# Mutating a minibinder against a Desulfarculaceae glyoxalase

The target is a glyoxalase from Desulfarculaceae, possibly a single domain of it.

Target sequence: MELKLDHVHLRCQDLEAAVSYYQKMLGGEVVARIEARGMPLVRMKVGDVFLAFSPQRDDEPEPQSGLHWGTYELGFWVDDVQRAYEELKAKGAEFVIEPMELRPGVWAAFFLAPDGVKIEILHRD

Starting binder: DREEAERIRRLLRNAAAAIRPDSSPAEVRARAEAVLREADEIAASPELRAKVERLREKLYLLLDKGVSNESLLRFLLRLAEEIAED

Backbone model:
């Protein structure tokens, strides 16, 4: 069996706000807008992966934030963490942890995206 | 409130000073947990409690990522400066 990660699906309190955020911050390109049973679904390419976005249903709980079980973050490799940080901060990203060397040769920074999603940008030498 | 923040600043700086290059992972984790517990006891105002909660999230995030002792030391010193800011 061969596997490739195809996508991560994000549930959104405000669909278009989330889509716009990822387009602005990460350079996402919308590749499809689908309507099924009146419910929108947006597919976006970000680097080598796809993100899928769908709106919350009326009866869904509030999104989790802070420390929680399950998928905790999305990690993206970048060429230069300091430069990516400066670009993202200029676009309005709210960093939880500014660029630092976690250990020799491993750099990272973390920012908060909509709906409680944490995003890590990292570089390994 | 300012006095509380200064106590937490000193707490963070003392923790940073105690981290050695050869400190074990268990010792480092125990020290980080002690800092968080003590900071919770000190912080009374809602504003300072919010700062302590953000500090808690940052520390656990870094510990889960395998931060080196040197990098954690420097990060604790940075947090000490941030907690004392208005």
């Amino acid at each position: 069996m061969e596997l490739k990660l195809d996508h991560v699906h994000l549930r959104c309190q405000d669909l278009e706000a989330a889509v716009s955020y990822y387009q602005k911050m990460l350079g996402g390109e919308v590749v499809a807008r689908i309507e099924a049973r009146g419910m929108p679904l947006v597919r976006m390419k970000v680097g080598d992966v796809f993100l899928a976005f769908s709106p919350q249903r009326d009866d869904e709980p509030e999104p989790q934030s802070g420390l929680h079980w399950g998928t905790y973050e999305l990690g993206f490799w970048v060429d230069d963490v300091q430069r990516a940080y400066e670009e993202l901060k200029a676009k309005g990203a709210e960093f939880v942890i500014e660029p630092m060397e976690l250990r020799p040769g491993v750099w990272a920074a973390f920012f908060l995206a909509p709906d409680g999603v944490k995003i890590e940008i990292l570089h390994r030498d | 409130d300012r006095e509380e923040a200064e106590r937490i600043r000193r707490l963070l700086r003392n923790a940073a000073a105690a981290i050695r290059p050869d400190s074990s992972p268990a010792e480092v984790r125990a020290r980080a947990e002690a800092v968080l517990r003590e900071a919770d006891e000190i912080a009374a105002s809602p504003e300072l409690r919010a700062k302590v909660e953000r500090l808690r999230e940052k520390l656990y995030l870094l510990l889960d990522k395998g931060v080196s002792n040197e990098s954690l030391l420097r990060f604790l010193l940075r947090l000490a400066e941030e907690i004392a800011e208005d």

Every structure and binding outcome here is a computed prediction, and none has been measured.

## Step 1: A5R, K65Y, N69D

Q: What's the predicted binding outcome of A5R, K65Y and N69D?

A: A large reduction, with no reliable pose for the complex. Binder residues A5 and N69 have no steady contact to lose. K65, on helix 3, forms salt bridges with target E73 and E120, which tyrosine cannot do. That makes K65Y the likeliest cause, though it is not tested alone. The starting design remains the current lead.

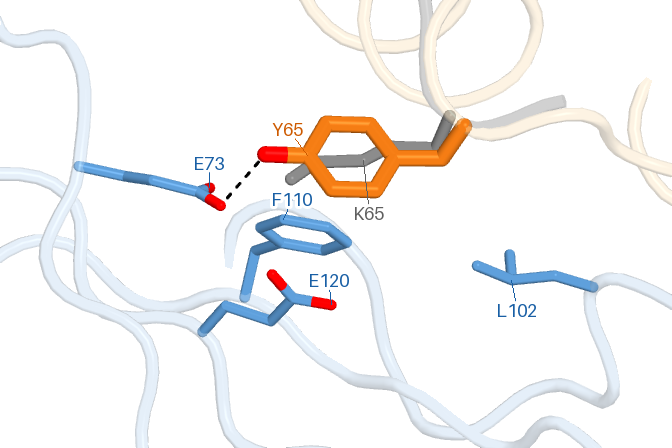
K65Y near target E73, L102, F110 and E120, with the old side chain gray, the new one orange and target residues blue. Dashes in these pictures mark polar contacts in a single prediction; the description keeps to bonds found in a majority of the models.

## Step 2: E57R

Q: In which direction does E57R push predicted binding?

A: Nowhere; it stays about level. E57, on helix 3, only grazes target G66 and L67, and arginine finds no lasting partner. Binder D64 picks up a hydrogen bond and packing with target Y72, to no clear benefit. The mutation is dropped.

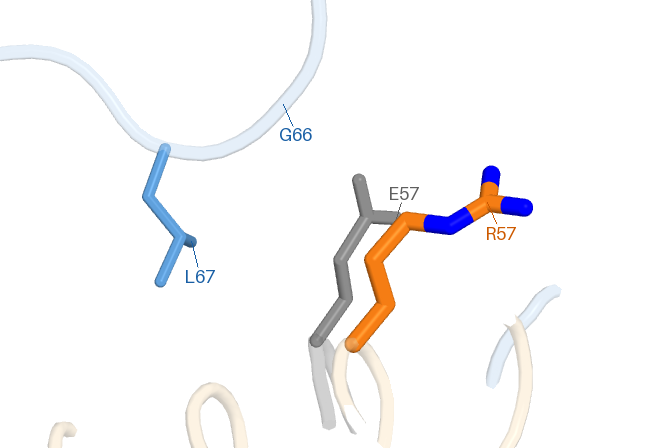
E57R beside target G66 and L67.

## Step 3: G66W, V67A, S71T

Q: Do G66W, V67A and S71T make a better or a worse binder in the model?

A: A worse one. In the binder's loop, position 66 keeps its backbone hydrogen bond to target R103, and 67 still rests on target L102. On helix 4, T71 keeps serine's bond to the target's E101 backbone and adds packing on L102. The contacts don't explain the decline, though the loop may need glycine's flexibility. The current lead stands.

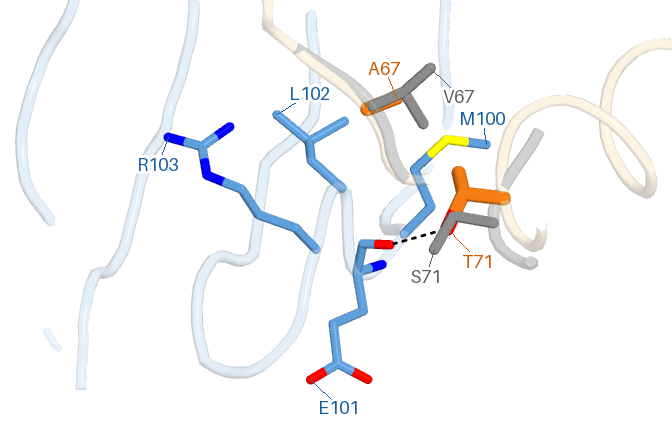
S71T and V67A with target M100, E101, L102 and R103.

## Step 4: L62D

Q: What binding outcome is computed for L62D?

A: A steep reduction, and the complex no longer has a trustworthy pose. L62, on helix 3, lies against target I97 and M100. Aspartate probably fails because this greasy patch offers nothing to offset burying a charge. Leucine stays.

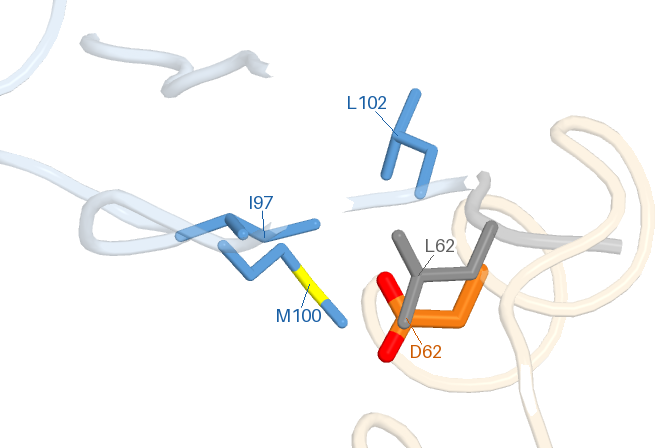
L62D facing target I97, M100 and L102.

## Step 5: K65H

Q: Which way does K65H move modelled binding?

A: Upward. Histidine gives up lysine's salt bridges but hydrogen-bonds to target E73 and adds packing on target Y72. Contact with target F110 and the backbone bond to R103 persist. A compact, polar ring seems to suit a site that is both aromatic and acidic. Binder D64 also engages Y72, although that brought no gain in step 2. K65H joins the current lead.

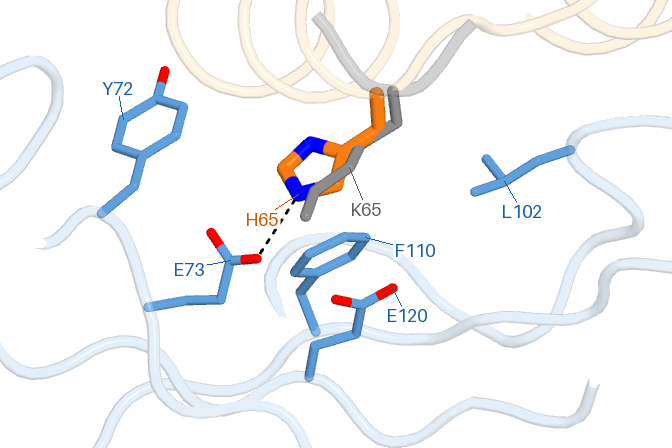
K65H among target Y72, E73, L102, F110 and E120.

## Step 6: R10G

Q: Is the binder expected to be better or worse with R10G?

A: Neither; it stays comparable. Position 10 is on helix 1, where neither arginine nor glycine steadily touches the target. Glycine can weaken a helix, but no cost shows here. The current lead keeps R10.

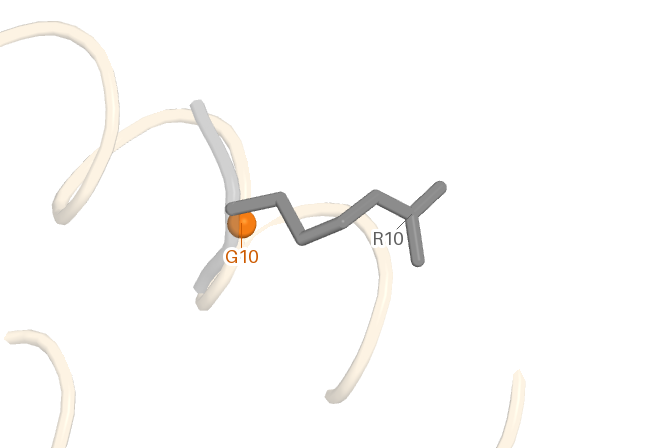
R10G, with no target residue near enough to draw.

## Step 7: E57Q, L62V, D64Y

Q: What's the predicted outcome of E57Q, L62V and D64Y?

A: A reduction. On helix 3, Q57 settles against target G66, but the shorter V62 trades target I97 for L102 while keeping M100. Y64 loses aspartate's hydrogen bond to target Y72 and only brushes that ring. Either loss could be responsible, and none of the mutations is kept.

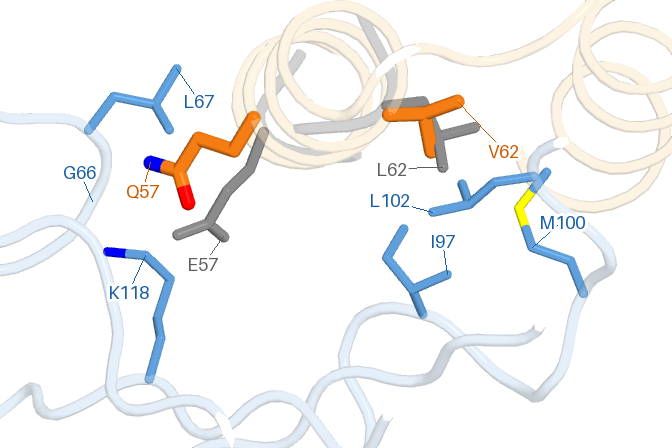
L62V and E57Q with target G66, L67, I97, M100, L102 and K118.

## Step 8: E57L, K58Q, L61I

Q: In which direction do E57L, K58Q and L61I push computed binding?

A: Upward. Where glutamate made only glancing contact, L57 packs against target G66, L67 and V96, a plausible match of nonpolar surfaces. Q58 retains lysine's contact with target V96 and I97 and adds a hydrogen bond to the V96 backbone. I61 swaps target Y72 for I97, keeping F110 and K118. Binder R54 also bonds to the backbone of target F95. These helix 3 mutations share the credit, and all enter the current lead.

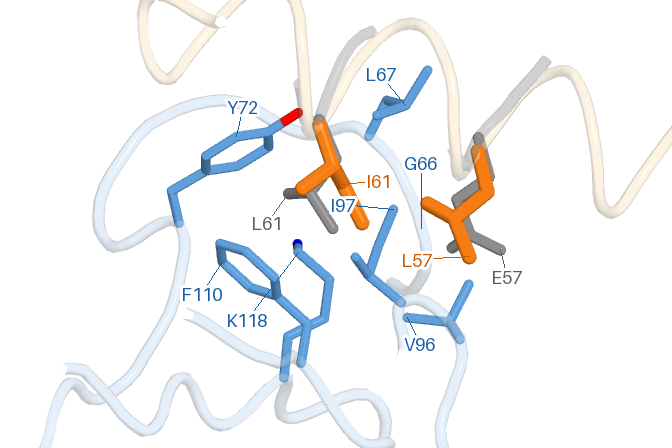
L61I and E57L with target G66, L67, Y72, V96, I97, F110 and K118.

## Step 9: R54K, L57F, L62T

Q: Do R54K, L57F and L62T yield a better or a worse predicted binder?

A: A worse one. K54, on helix 3, leans on target V96 but lacks arginine's bond to the F95 backbone. F57 touches only target G66, despite its size, and T62 lets go of target I97. Binder S68 also loses a hydrogen bond to the target's L102 backbone. With the losses so spread out, no single mutation takes the blame. The current lead is unchanged.

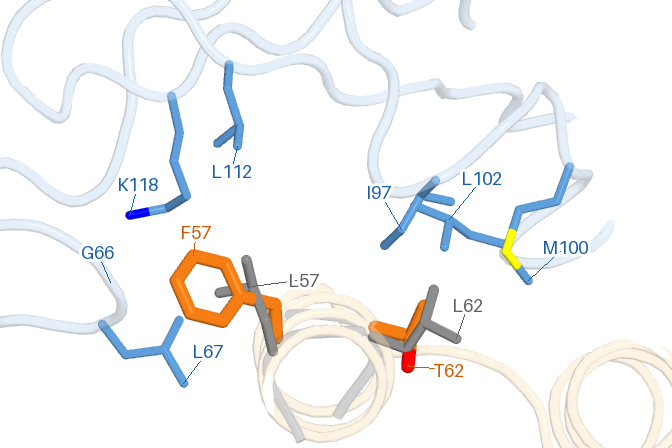
L57F and L62T with target G66, L67, I97, M100, L102, L112 and K118.

## Step 10: L57M, L62R

Q: What binding outcome does the model give L57M and L62R?

A: A large reduction. M57 exchanges target G66 for L112. R62 still lies on target I97 and M100, but brings a charge to that nonpolar patch. Binder G66 and S68 lose their backbone bonds to target R103 and L102, and binder Q58 comes off I97. Given step 4, arginine is the stronger suspect. The pair is discarded.

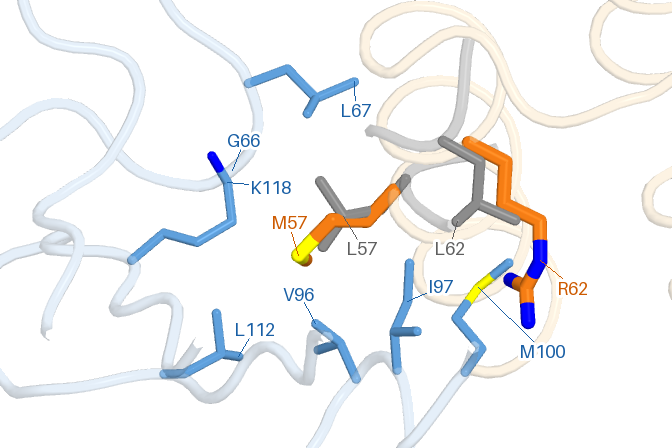
L57M and L62R with target G66, L67, V96, I97, M100, L112 and K118.

## Step 11: Q58K, I61L, H65R

Q: Which way do Q58K, I61L and H65R send predicted binding?

A: Sharply downward. R65 forms salt bridges with target E73 and E120 but lacks histidine's packing on target Y72, which L61 now touches. K58 loses the bond to the target's V96 backbone, and binder R54 loses its bond to F95. The salt bridges apparently cannot make up for this. The current lead holds.

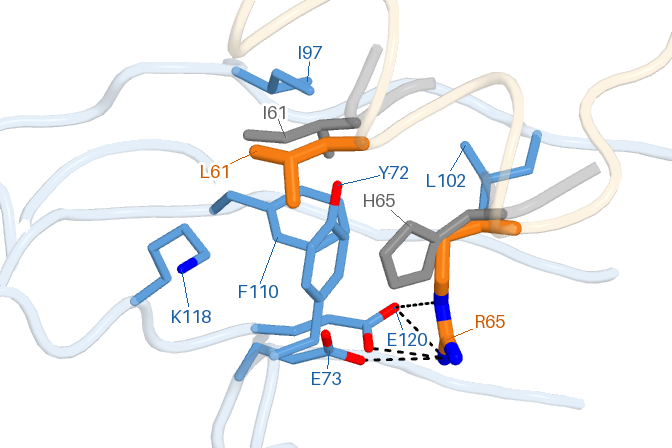
H65R and I61L with target Y72, E73, I97, L102, F110, K118 and E120.

## Step 12: R54L, I61Y, F75N

Q: Would R54L, I61Y and F75N make a better or a worse binder, as modelled?

A: A much worse one. L54 touches target V96, but its side chain cannot hydrogen-bond to F95. Y61 gains a bond to target E120, yet may crowd its neighbors: binder H65 leaves target F110, and D64 stops packing on target Y72. On helix 4, N75 still meets target M100, with a polar group in place of a nonpolar ring. Any of these could contribute, and all are dropped.

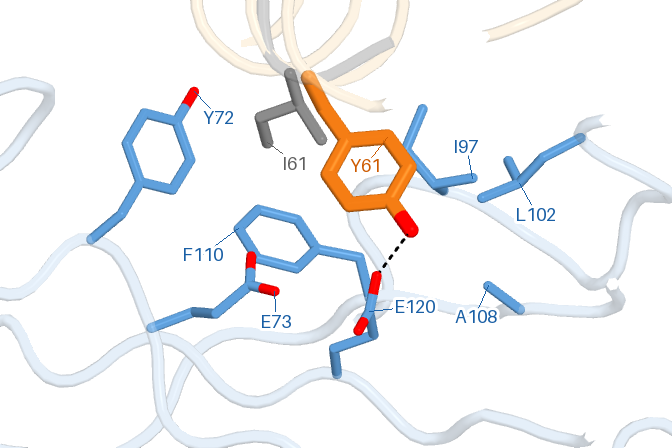
I61Y among target Y72, E73, I97, L102, F110 and E120.

## Step 13: R54Q, Y60F, S71V

Q: What's the expected binding outcome of R54Q, Y60F and S71V?

A: A large reduction. F60, on helix 3, rests on target L67 just as tyrosine does. Q54 loses the bond to target F95, and V71 has no hydroxyl to offer the target's E101 backbone. These missing hydrogen bonds are the likely cost, and the current lead stays.

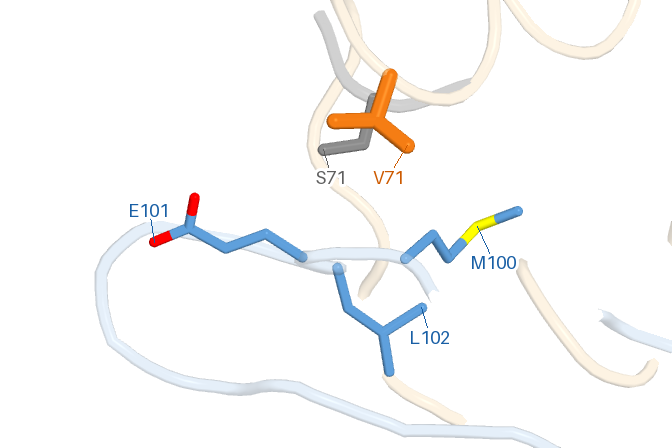
S71V beside target M100, E101 and L102.

## Step 14: R54L, L62M, H65K

Q: In which direction do R54L, L62M and H65K push modelled binding?

A: Downward. K65 restores the salt bridges to target E73 and E120 at the expense of Y72 packing, reversing step 5. L54 again forfeits the bond to target F95, and M62 holds target M100 but not I97. Binder Q58 and F75 also lose packing. Several causes are plausible, and nothing carries forward.

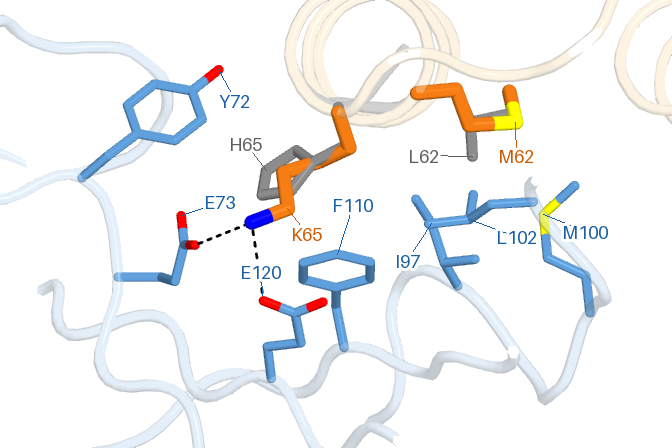
H65K and L62M with target Y72, E73, I97, M100, L102, F110 and E120.

## Step 15: H65Y

Q: Does H65Y give a better or a worse binder in the prediction?

A: A far worse one. Tyrosine reproduces histidine's contacts with target Y72, E73, F110 and R103, and the only visible loss is binder D64's packing on Y72. That hardly explains so large a drop. The longer ring may fit poorly, which would agree with step 1. Histidine stays.

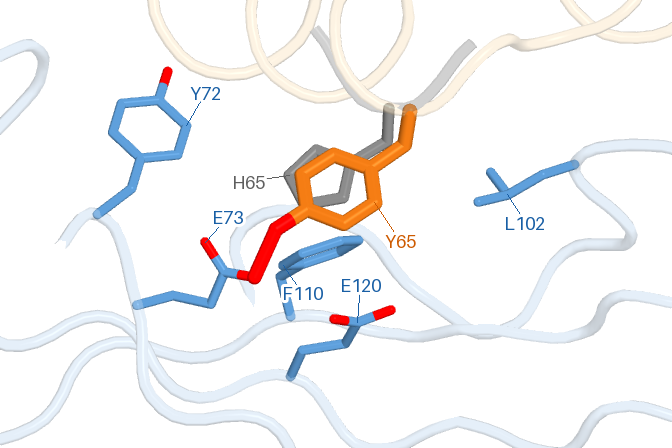
H65Y among target Y72, E73, L102, F110 and E120.

## Step 16: I61T

Q: What's the computed binding outcome of I61T?

A: No meaningful shift. Threonine, branched like isoleucine, still sits on target I97 and F110. It loses target K118, but binder L57 reaches K118 and L112, perhaps compensating. The current lead keeps I61.

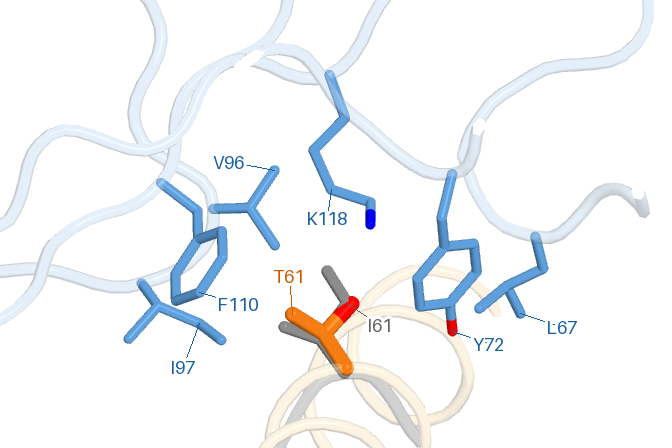
I61T with target L67, Y72, V96, I97, F110 and K118.

## Step 17: L57M, Y60K

Q: Which way do L57M and Y60K push predicted binding?

A: Upward. Flexible M57 keeps leucine's contacts with target G66, L67 and V96 and extends to L112. K60 packs on target L67 as tyrosine did, presumably through its hydrocarbon stem. Binder I61 gains contact with L67 and V96. The broader packing may explain the gain, though neither mutation is tested alone. Both are kept.

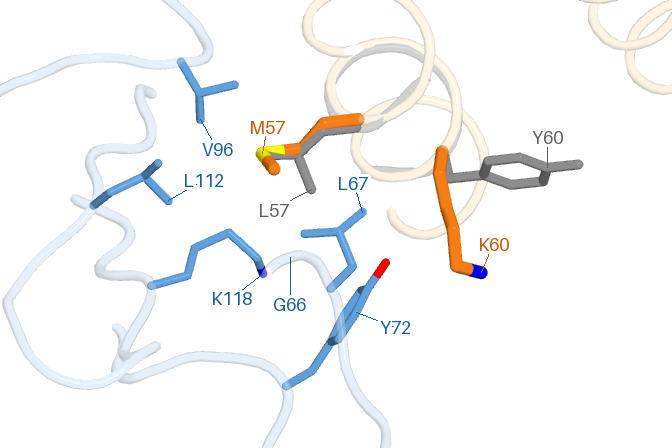
L57M and Y60K with target G66, L67, Y72, V96, L112 and K118.

## The final design

The best design overall is: DREEAERIRRLLRNAAAAIRPDSSPAEVRARAEAVLREADEIAASPELRAKVERLRMQLKILLDHGVSNESLLRFLLRLAEEIAED

It differs from the start by E57M, K58Q, Y60K, L61I and K65H, all on helix 3. It is predicted to bind far better, with a confidently modelled interface.

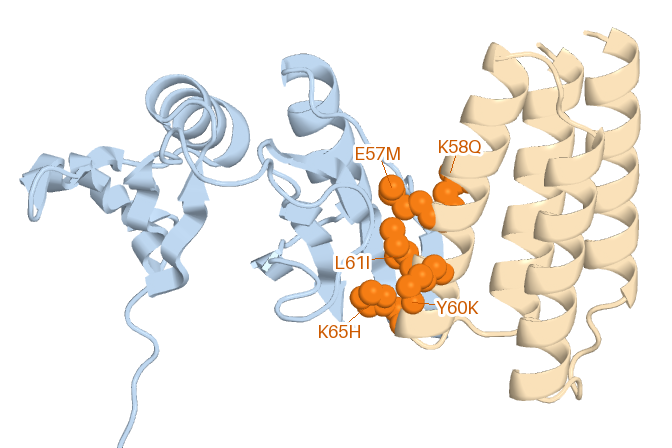
The final complex, with the target pale blue, the binder pale orange and side chains that differ from the start as orange spheres.

## What this target wants

The predictions favor a nonpolar core along binder helix 3. Methionine or leucine at 57 covers target G66, L67 and V96, isoleucine at 61 meets target I97 and F110, and leucine at 62 lies on target I97 and M100, supported by binder F75. Threonine is tolerated at 61. Every design that replaces L62 fares worse, especially those that put a charge there.

At binder position 65, they favor histidine, which packs on target Y72 and F110 while hydrogen-bonding to E73. It beats both lysine, with its salt bridges, and the larger tyrosine. Binder D64 adds a bond to Y72.

Around this core, the favored designs hydrogen-bond to the target's backbone: binder R54 to F95, Q58 to V96, G66 to R103, S68 to L102, and S71 to E101 and L102. Support for these comes from combined mutations, so their individual worth is uncertain. The predictions argue for preserving them, keeping charge away from position 62 and avoiding tyrosine at 65 and probably at 61.